Q: The target is an acyl-CoA thioester hydrolase from Halobacteria, with this sequence: MAEFTTDVQVRFRDLDAYGHVNNAVYVTYIEQARVEYLKSIIGVGIHDLDIVLASLSVDYRQPVTDTESVEVAIDVPDLGDSSVPMEYEIRADDRVVATAESVQVAYDFETRSSKQLPDEWRETISTYHDL

The starting minibinder is: GLHVRSTLDGKEYEIWQDEDDSLRVDELPENYGLRVTLRAEPDPDSERPSFYLKIVKVEVIKYDN

Modelled complex:
């Protein structure tokens, strides 16, 4: 399986009054993993990429505490003409505590419209995930 | 409620939710979870391109184990 994984540190300020990671913070863990993915796979800093997040769906399954190690796994099941769908697993001590899906779109910020995925992005992503 | 400002790729995303909406999975019975769906909406008033992530759906989901 050609999934990308990264570790995420749970911080005390991530916790709500019940000692569990706030639901909003799961979104930041997903963001952090996506940033590391894009840097590792495409090889440029995220601030230099013409890409935007178009949608996100998160299935929250179990709470997370600060005594657990968190890992986020990313898979790319296919590629669109201008879009990169991503599937996520958030794991706390090897338990799947959340799953998610997002769609990123190659985007021209001057024209404010989507554009074709650069050929280089398509090639590197497809090679990594054996598409 | 759920209020997140993302700084992914140097763009800011804001998530807004009604404060009365409970998103606590630990209050659900075992094998139940929450599915939250968000969509990006552009902010036409910004001096730079920016987007909001708006919650468009929240569901209680039962998972078979």
């Amino acid at each position: 399986m050609a999934e990308f994984t990264t570790d995420v540190q749970v911080r005390f300020r991530d916790l709500d009054a019940y000692g569990h990671v706030n639901n909003a913070v799961y979104v930041t863990y997903i963001e952090q993993a996506r940033v590391e993915y894009l840097k590792s796979i495409i090889g440029v800093g995220i601030h230099d990429l013409d890409i935007v997040l178009a949608s996100l769906s998160v299935d929250y399954r179990q709470p997370v505490t600060d005594t657990e190690s968190v890992e986020v796994a990313i898979d790319v099941p296919d590629l669109g003409d201008s879009s990169v769908p991503m599937e996520y697993e958030i794991r706390a001590d090897d338990r799947v505590v959340a799953t998610a899906e997002s769609v990123q779109v190659a985007y021209d910020f001057e024209t404010r419209s989507s554009k074709q995925l650069p050929d280089e992005w398509r090639e590197t992503i497809s090679t990594y995930h054996d598409l | 409620g759920l209020h997140v400002r993302s700084t992914l790729d140097g763009k800011e995303y804001e998530i807004w939710q009604d404060e009365d909406d409970s998103l606590r999975v630990d209050e659900l019975p075992e094998n139940y979870g929450l599915r939250v769906t968000l969509r990006a909406e552009p902010d036409p008033d910004s001096e730079r391109p920016s987007f909001y992530l708006k919650i468009v759906k929240v569901e209680v989901i039962k998972y078979d184990n």

A: All the structures and outcomes here are model predictions, untested by experiment.

Q: What do the binder substitutions V4W and D9I do?

A: They rank about level with the starting design, which remains the parent. The pose shifts, and I9 rests against target V27, whereas the aspartate only grazed target H47. However, W4 finds no steady partner and binder L2 leaves target A24, so gain and loss may cancel.

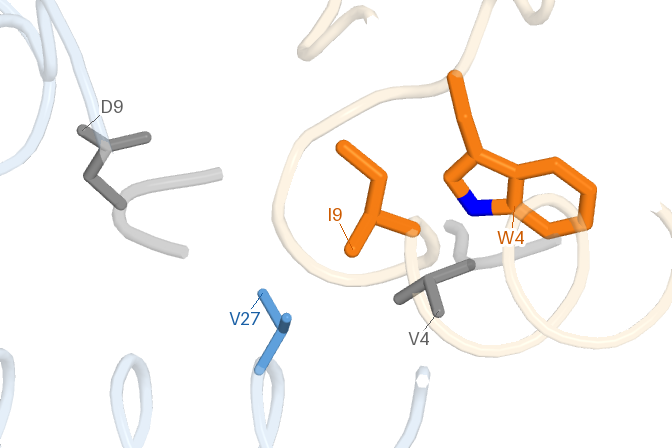
V4W and D9I near target V27, with the old binder overlaid on the new pose, old side chains gray, new ones orange and target residues blue. Only one of the repeated predictions is pictured each time, with dashes for its possible hydrogen bonds; some don't hold up in repeat predictions, and the text doesn't count them.

Q: Next, L34I with L38M?

A: This pair is predicted to bind more tightly and becomes the parent. Both sit in the binder's fourth strand, which pairs with a target strand, and they keep their backbone hydrogen bonds to target Y60 and L56, respectively. M38 lies against L56 as leucine did, while I34 gives up side-chain contact with Y60. These contacts don't explain the gain, though isoleucine's preference for strands might contribute.

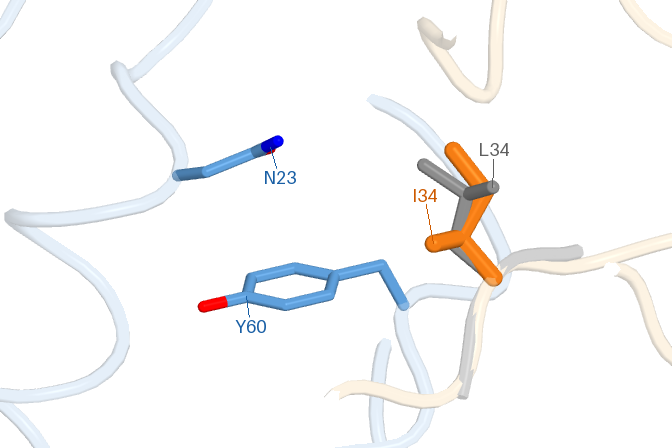
L34I with target N23 and Y60.

Q: How do S6D and T7S fare?

A: The ranking hardly moves, and the parent stays. In the binder's first strand, S6 only brushed target E31 and T7 had no steady partner. Neither replacement engages the target, so little seems at stake.

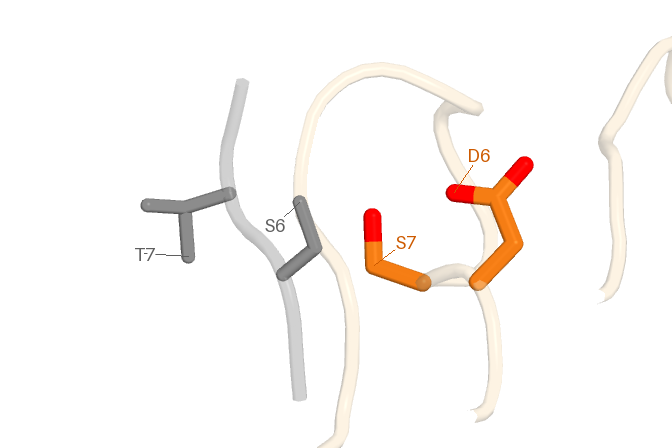
S6D and T7S, with the old binder overlaid on the new pose and no target residue close enough to draw.

Q: And S6G with G33H?

A: They underperform in silico and are dropped. G6 has no steady contact. In the fourth strand, G33 only skimmed target Y60; histidine reaches target D59 and R61, but binder Y63 loses its hold on D59, including a hydrogen bond. The ring may displace a useful interaction, or glycine may loosen the first strand.

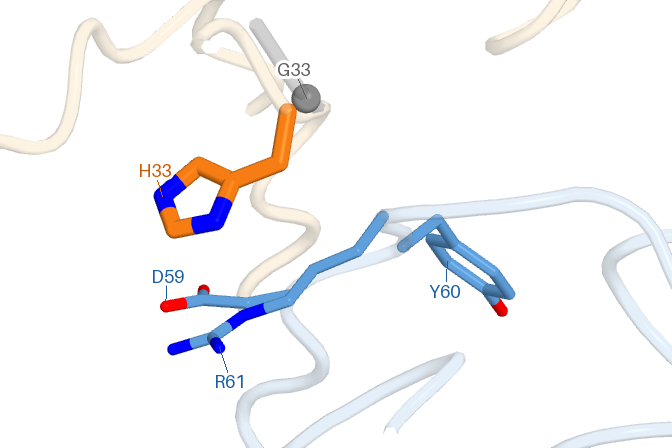
G33H with target D59, Y60 and R61.

Q: What about K11M and G33L?

A: They rank far worse, so the parent stands. K11, in the second strand, lay against target F109, but the variant cannot be placed reliably, leaving no new contacts to interpret. Replacing G33 again accompanies a loss, hinting that bulk is unwelcome there, although K11M could be responsible.

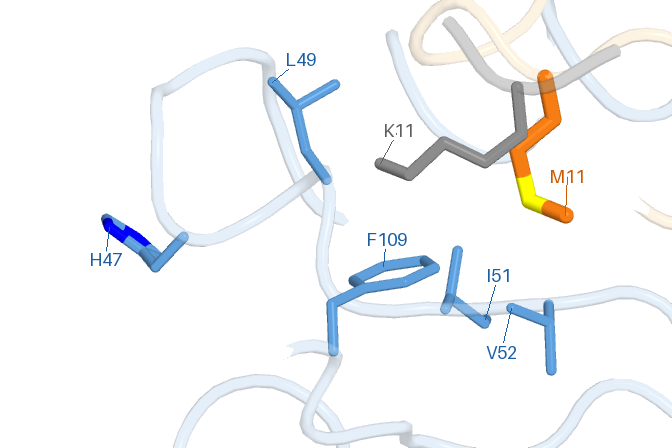
K11M with target H47, L49, I51, V52 and F109.

Q: What happens with R24S and V36A?

A: The pair is expected to hurt and is discarded. Serine cannot make the salt bridge from third-strand R24 to target D16. A36 keeps its backbone bond to target V58 but no longer reaches target Y60 as valine did. Either the lost charge pairing or the lost nonpolar contact could account for this.

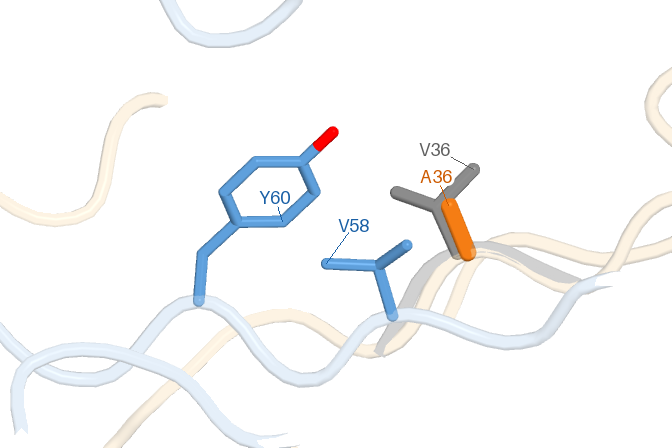
V36A with target V58 and Y60.

Q: And R24K with L53M?

A: Predicted binding is weaker, and the parent is kept. Lysine preserves the bridge to target D16. In the binder's fifth strand, M53 still meets the target's own L53 and adds target S55, while binder I15 loses target V27. Retaining the charge is not enough here; both replacements may fit their surroundings less well.

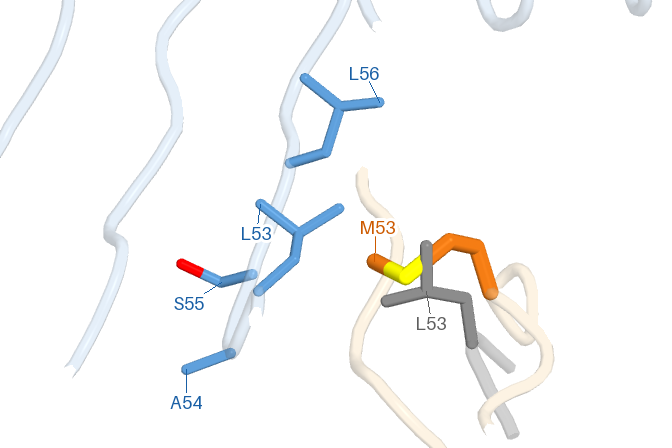
Binder L53M with target L53, A54, S55 and L56.

Q: What comes of G10S and M38F?

A: They perform much like the parent, which stays. Loop residue S10 firms up a faint contact with target H47. F38 keeps the backbone bond and side-chain contact with target L56 and also reaches target V27. There appears to be room for a ring, but the extra contacts bring no evident reward.

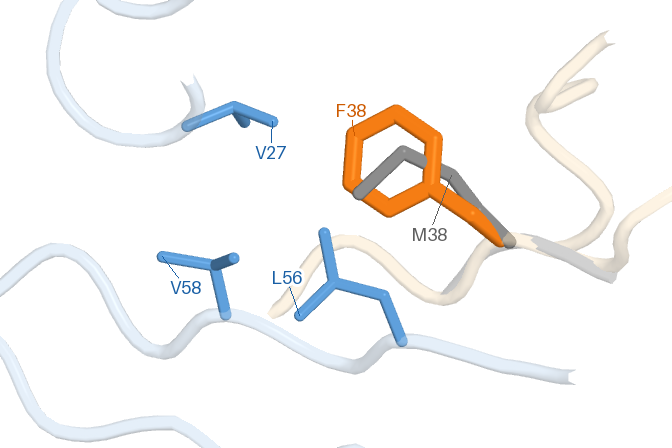
M38F with target V27, L56 and V58.

Q: How about I15F and P49W?

A: No real change is predicted, and neither is kept. In the second strand, F15 trades isoleucine's contact with target V27 for target N23 and A24. Loop residue P49 touched target F109, whereas tryptophan has no steady partner. A larger side chain does not guarantee more interface.

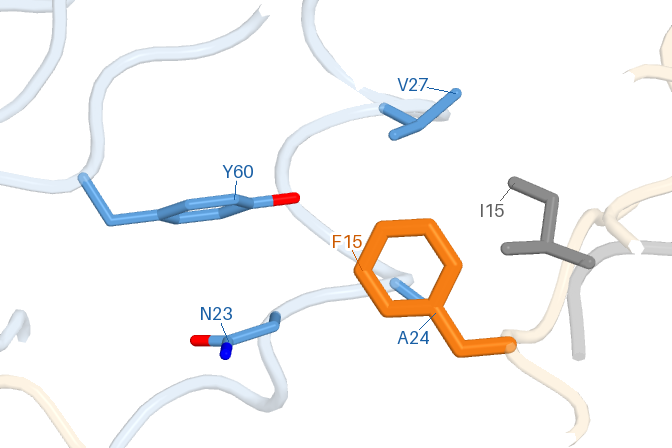
I15F with target N23, A24, V27 and Y60, the old binder overlaid on the new pose.

Q: What do D21G and P44W do?

A: They outperform the parent by a wide margin in silico and are carried forward. Loop residue P44 only grazed target R112; tryptophan settles against it, and an aromatic face suits arginine's flat, charged group. Third-strand D21 had no steady contact, and glycine just brushes target N22. The pose shifts: binder I61 gains target D59, while binder L2, I15 and V25 lose target A24, V27 and Y60, respectively. The gain could come from either substitution or both.

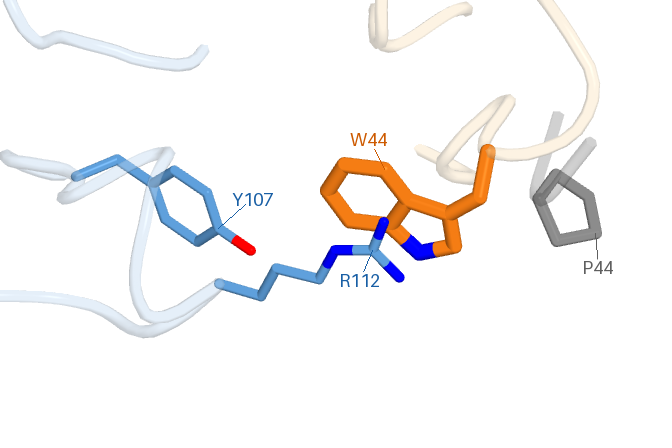
P44W with target Y107 and R112, the old binder overlaid on the new pose.

Q: What about R35L with A40V?

A: These are predicted to destabilize the complex severely and are rejected. In the parent's fourth strand, R35 forms a salt bridge with target D59, and A40 sits against target A54, their backbones hydrogen-bonded. The variant has no dependable placement. Leucine removes the charge and valine may crowd the strand pairing, but both explanations are inferences.

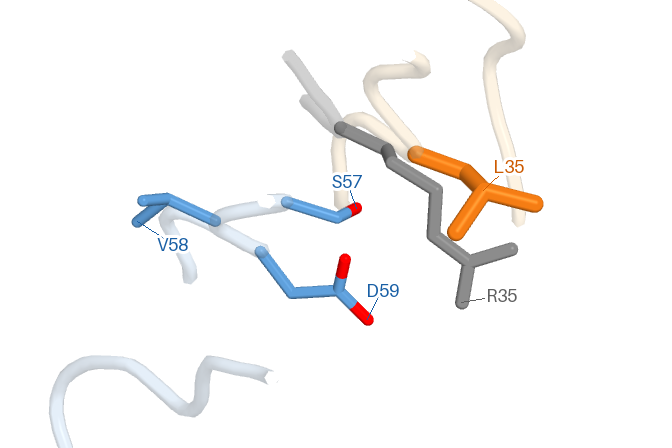
R35L with target S57, V58 and D59, the variant overlaid on the earlier design's pose.

Q: And G33R with R35K?

A: The pair ranks far below the parent, which stays. R33 contacts target D59, Y60 and R61, bridging to D59 but bringing its positive charge close to R61. K35 touches D59 without arginine's salt bridge. Binder T37 gains a hydrogen bond to target S57, yet binder R24 loses target D16 and Y18, and binder I61 loses D59. Repulsion and these lost contacts plausibly outweigh the additions.

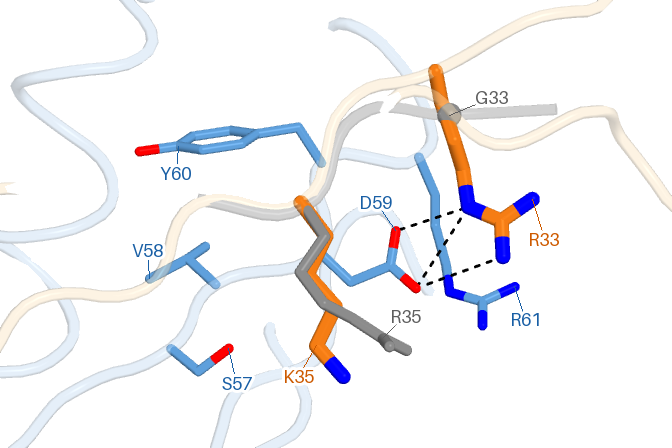
R35K and G33R with target S57, V58, D59, Y60 and R61.

Q: How do I34L and M38Q compare?

A: They come out about even with the parent, which is retained. Both keep their backbone bonds, to target Y60 and L56. Glutamine loses methionine's side-chain contact with L56, while binder W44 gains target Y107. Backbone pairing may matter more than side-chain identity at these positions, leaving their earlier gain unexplained.

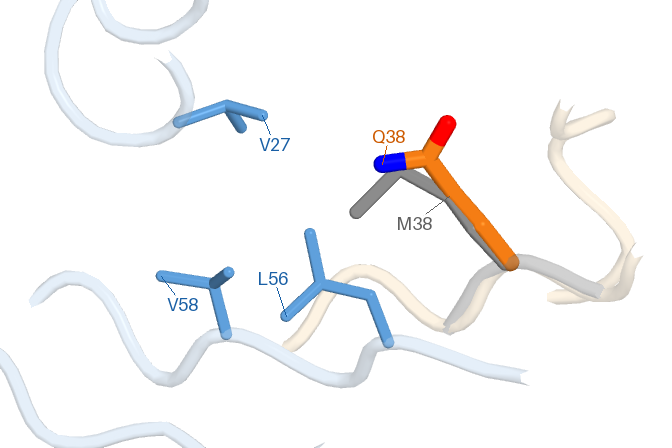
M38Q with target V27, L56 and V58.

Q: What follows from F51Y and Y63E?

A: Weaker binding is predicted, so both are dropped. Fifth-strand F51 nestled among target V52, Y107 and F109. Tyrosine instead hydrogen-bonds to target E31 and R34 and touches target L53. Binder A40 also gains that leucine, but binder L53 loses both it and target L56. Loop residue E63 adds a salt bridge to target R61, which Y63 already touched. The new polar bonds seemingly cannot repay the lost hydrophobic contacts.

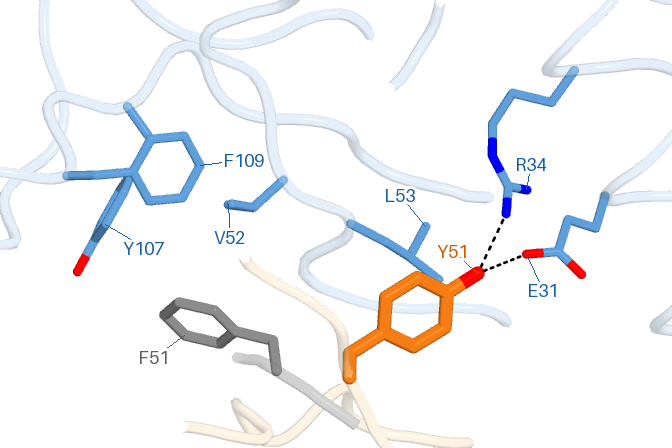
F51Y with target E31, R34, V52, L53, Y107 and F109.

Q: And R35L with R39A?

A: They underperform in silico, leaving the parent in place. L35 touches target D59 but cannot form a salt bridge. Position 39 only grazes target A54 and S55 either way, and binder W44 gains target Y107. The missing bridge is the likeliest cause. R35L fared much worse alongside A40V, which suggests that valine added damage of its own.

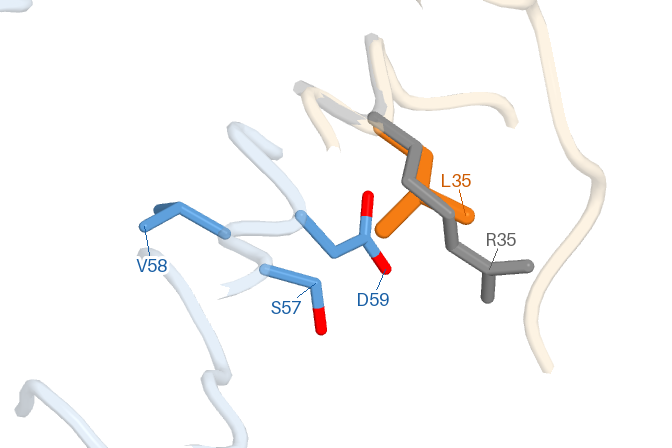
R35L with target S57, V58 and D59.

Q: What about G21V and I61T?

A: This pair is expected to hurt and is not kept. V21 loses glycine's light touch on target N22, and the smaller T61, in the fifth strand, nearly lets go of target D59. As the pose shifts, binder L2, S6 and D9 gain target A24, E31 and I46, respectively, but binder F51 loses target Y107 and binder L53 loses target L56. That exchange may weaken the hydrophobic contact area.

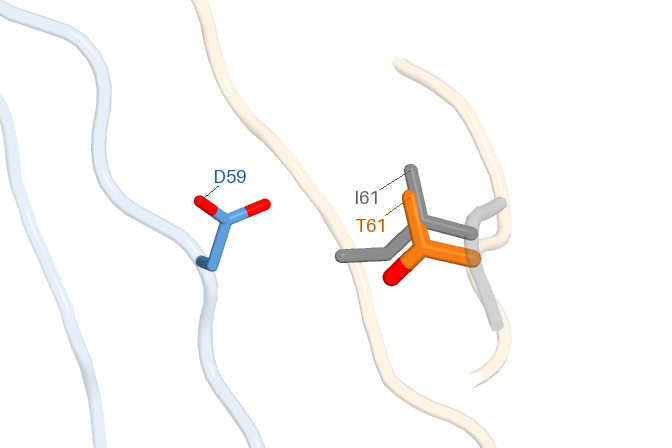
I61T with target D59.

Q: Which design is best overall?

A: The one carrying L34I, L38M, D21G and P44W ranks far better than the start, with a confidently predicted interface: GLHVRSTLDGKEYEIWQDEDGSLRVDELPENYGIRVTMRAEPDWDSERPSFYLKIVKVEVIKYDN

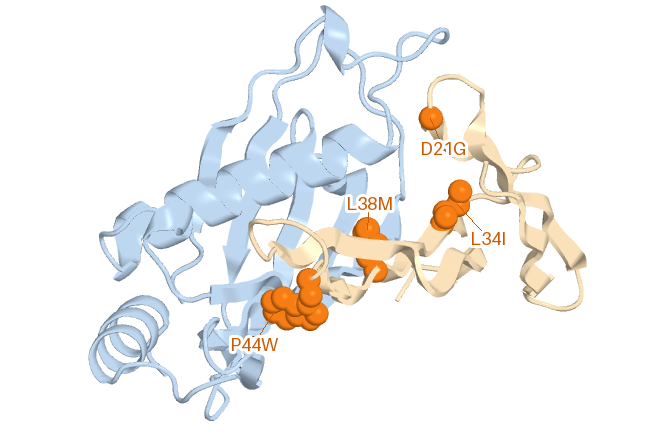
The whole final complex, with the target pale blue, the binder pale orange and side chains that differ from the start as orange spheres.

Q: What does this target want from a binder?

A: The predictions favor a paired strand, with binder positions 34, 36, 38 and 40 making backbone hydrogen bonds to target Y60, V58, L56 and A54. Positions 34 and 38 tolerate some variety, while valine at 36 and a small alanine at 40 look preferable. Binder S22 and the L23 backbone add hydrogen bonds to target N22 and N23.

They also favor arginines at binder positions 24 and 35, facing target D16 and D59. Binder F51 supplies a nonpolar ring for target V52, Y107 and F109, and binder L53 covers target L53 and L56. An aromatic at binder 44 suits target R112, and binder I61 and Y63 rest against target D59 and R61.

The predictions argue against replacing the binder's glycines at 21 and 33 with larger residues, adding positive charge beside target R61, or trading hydrophobic contact for polar bonds. Because substitutions come in pairs, each single-position preference remains an inference.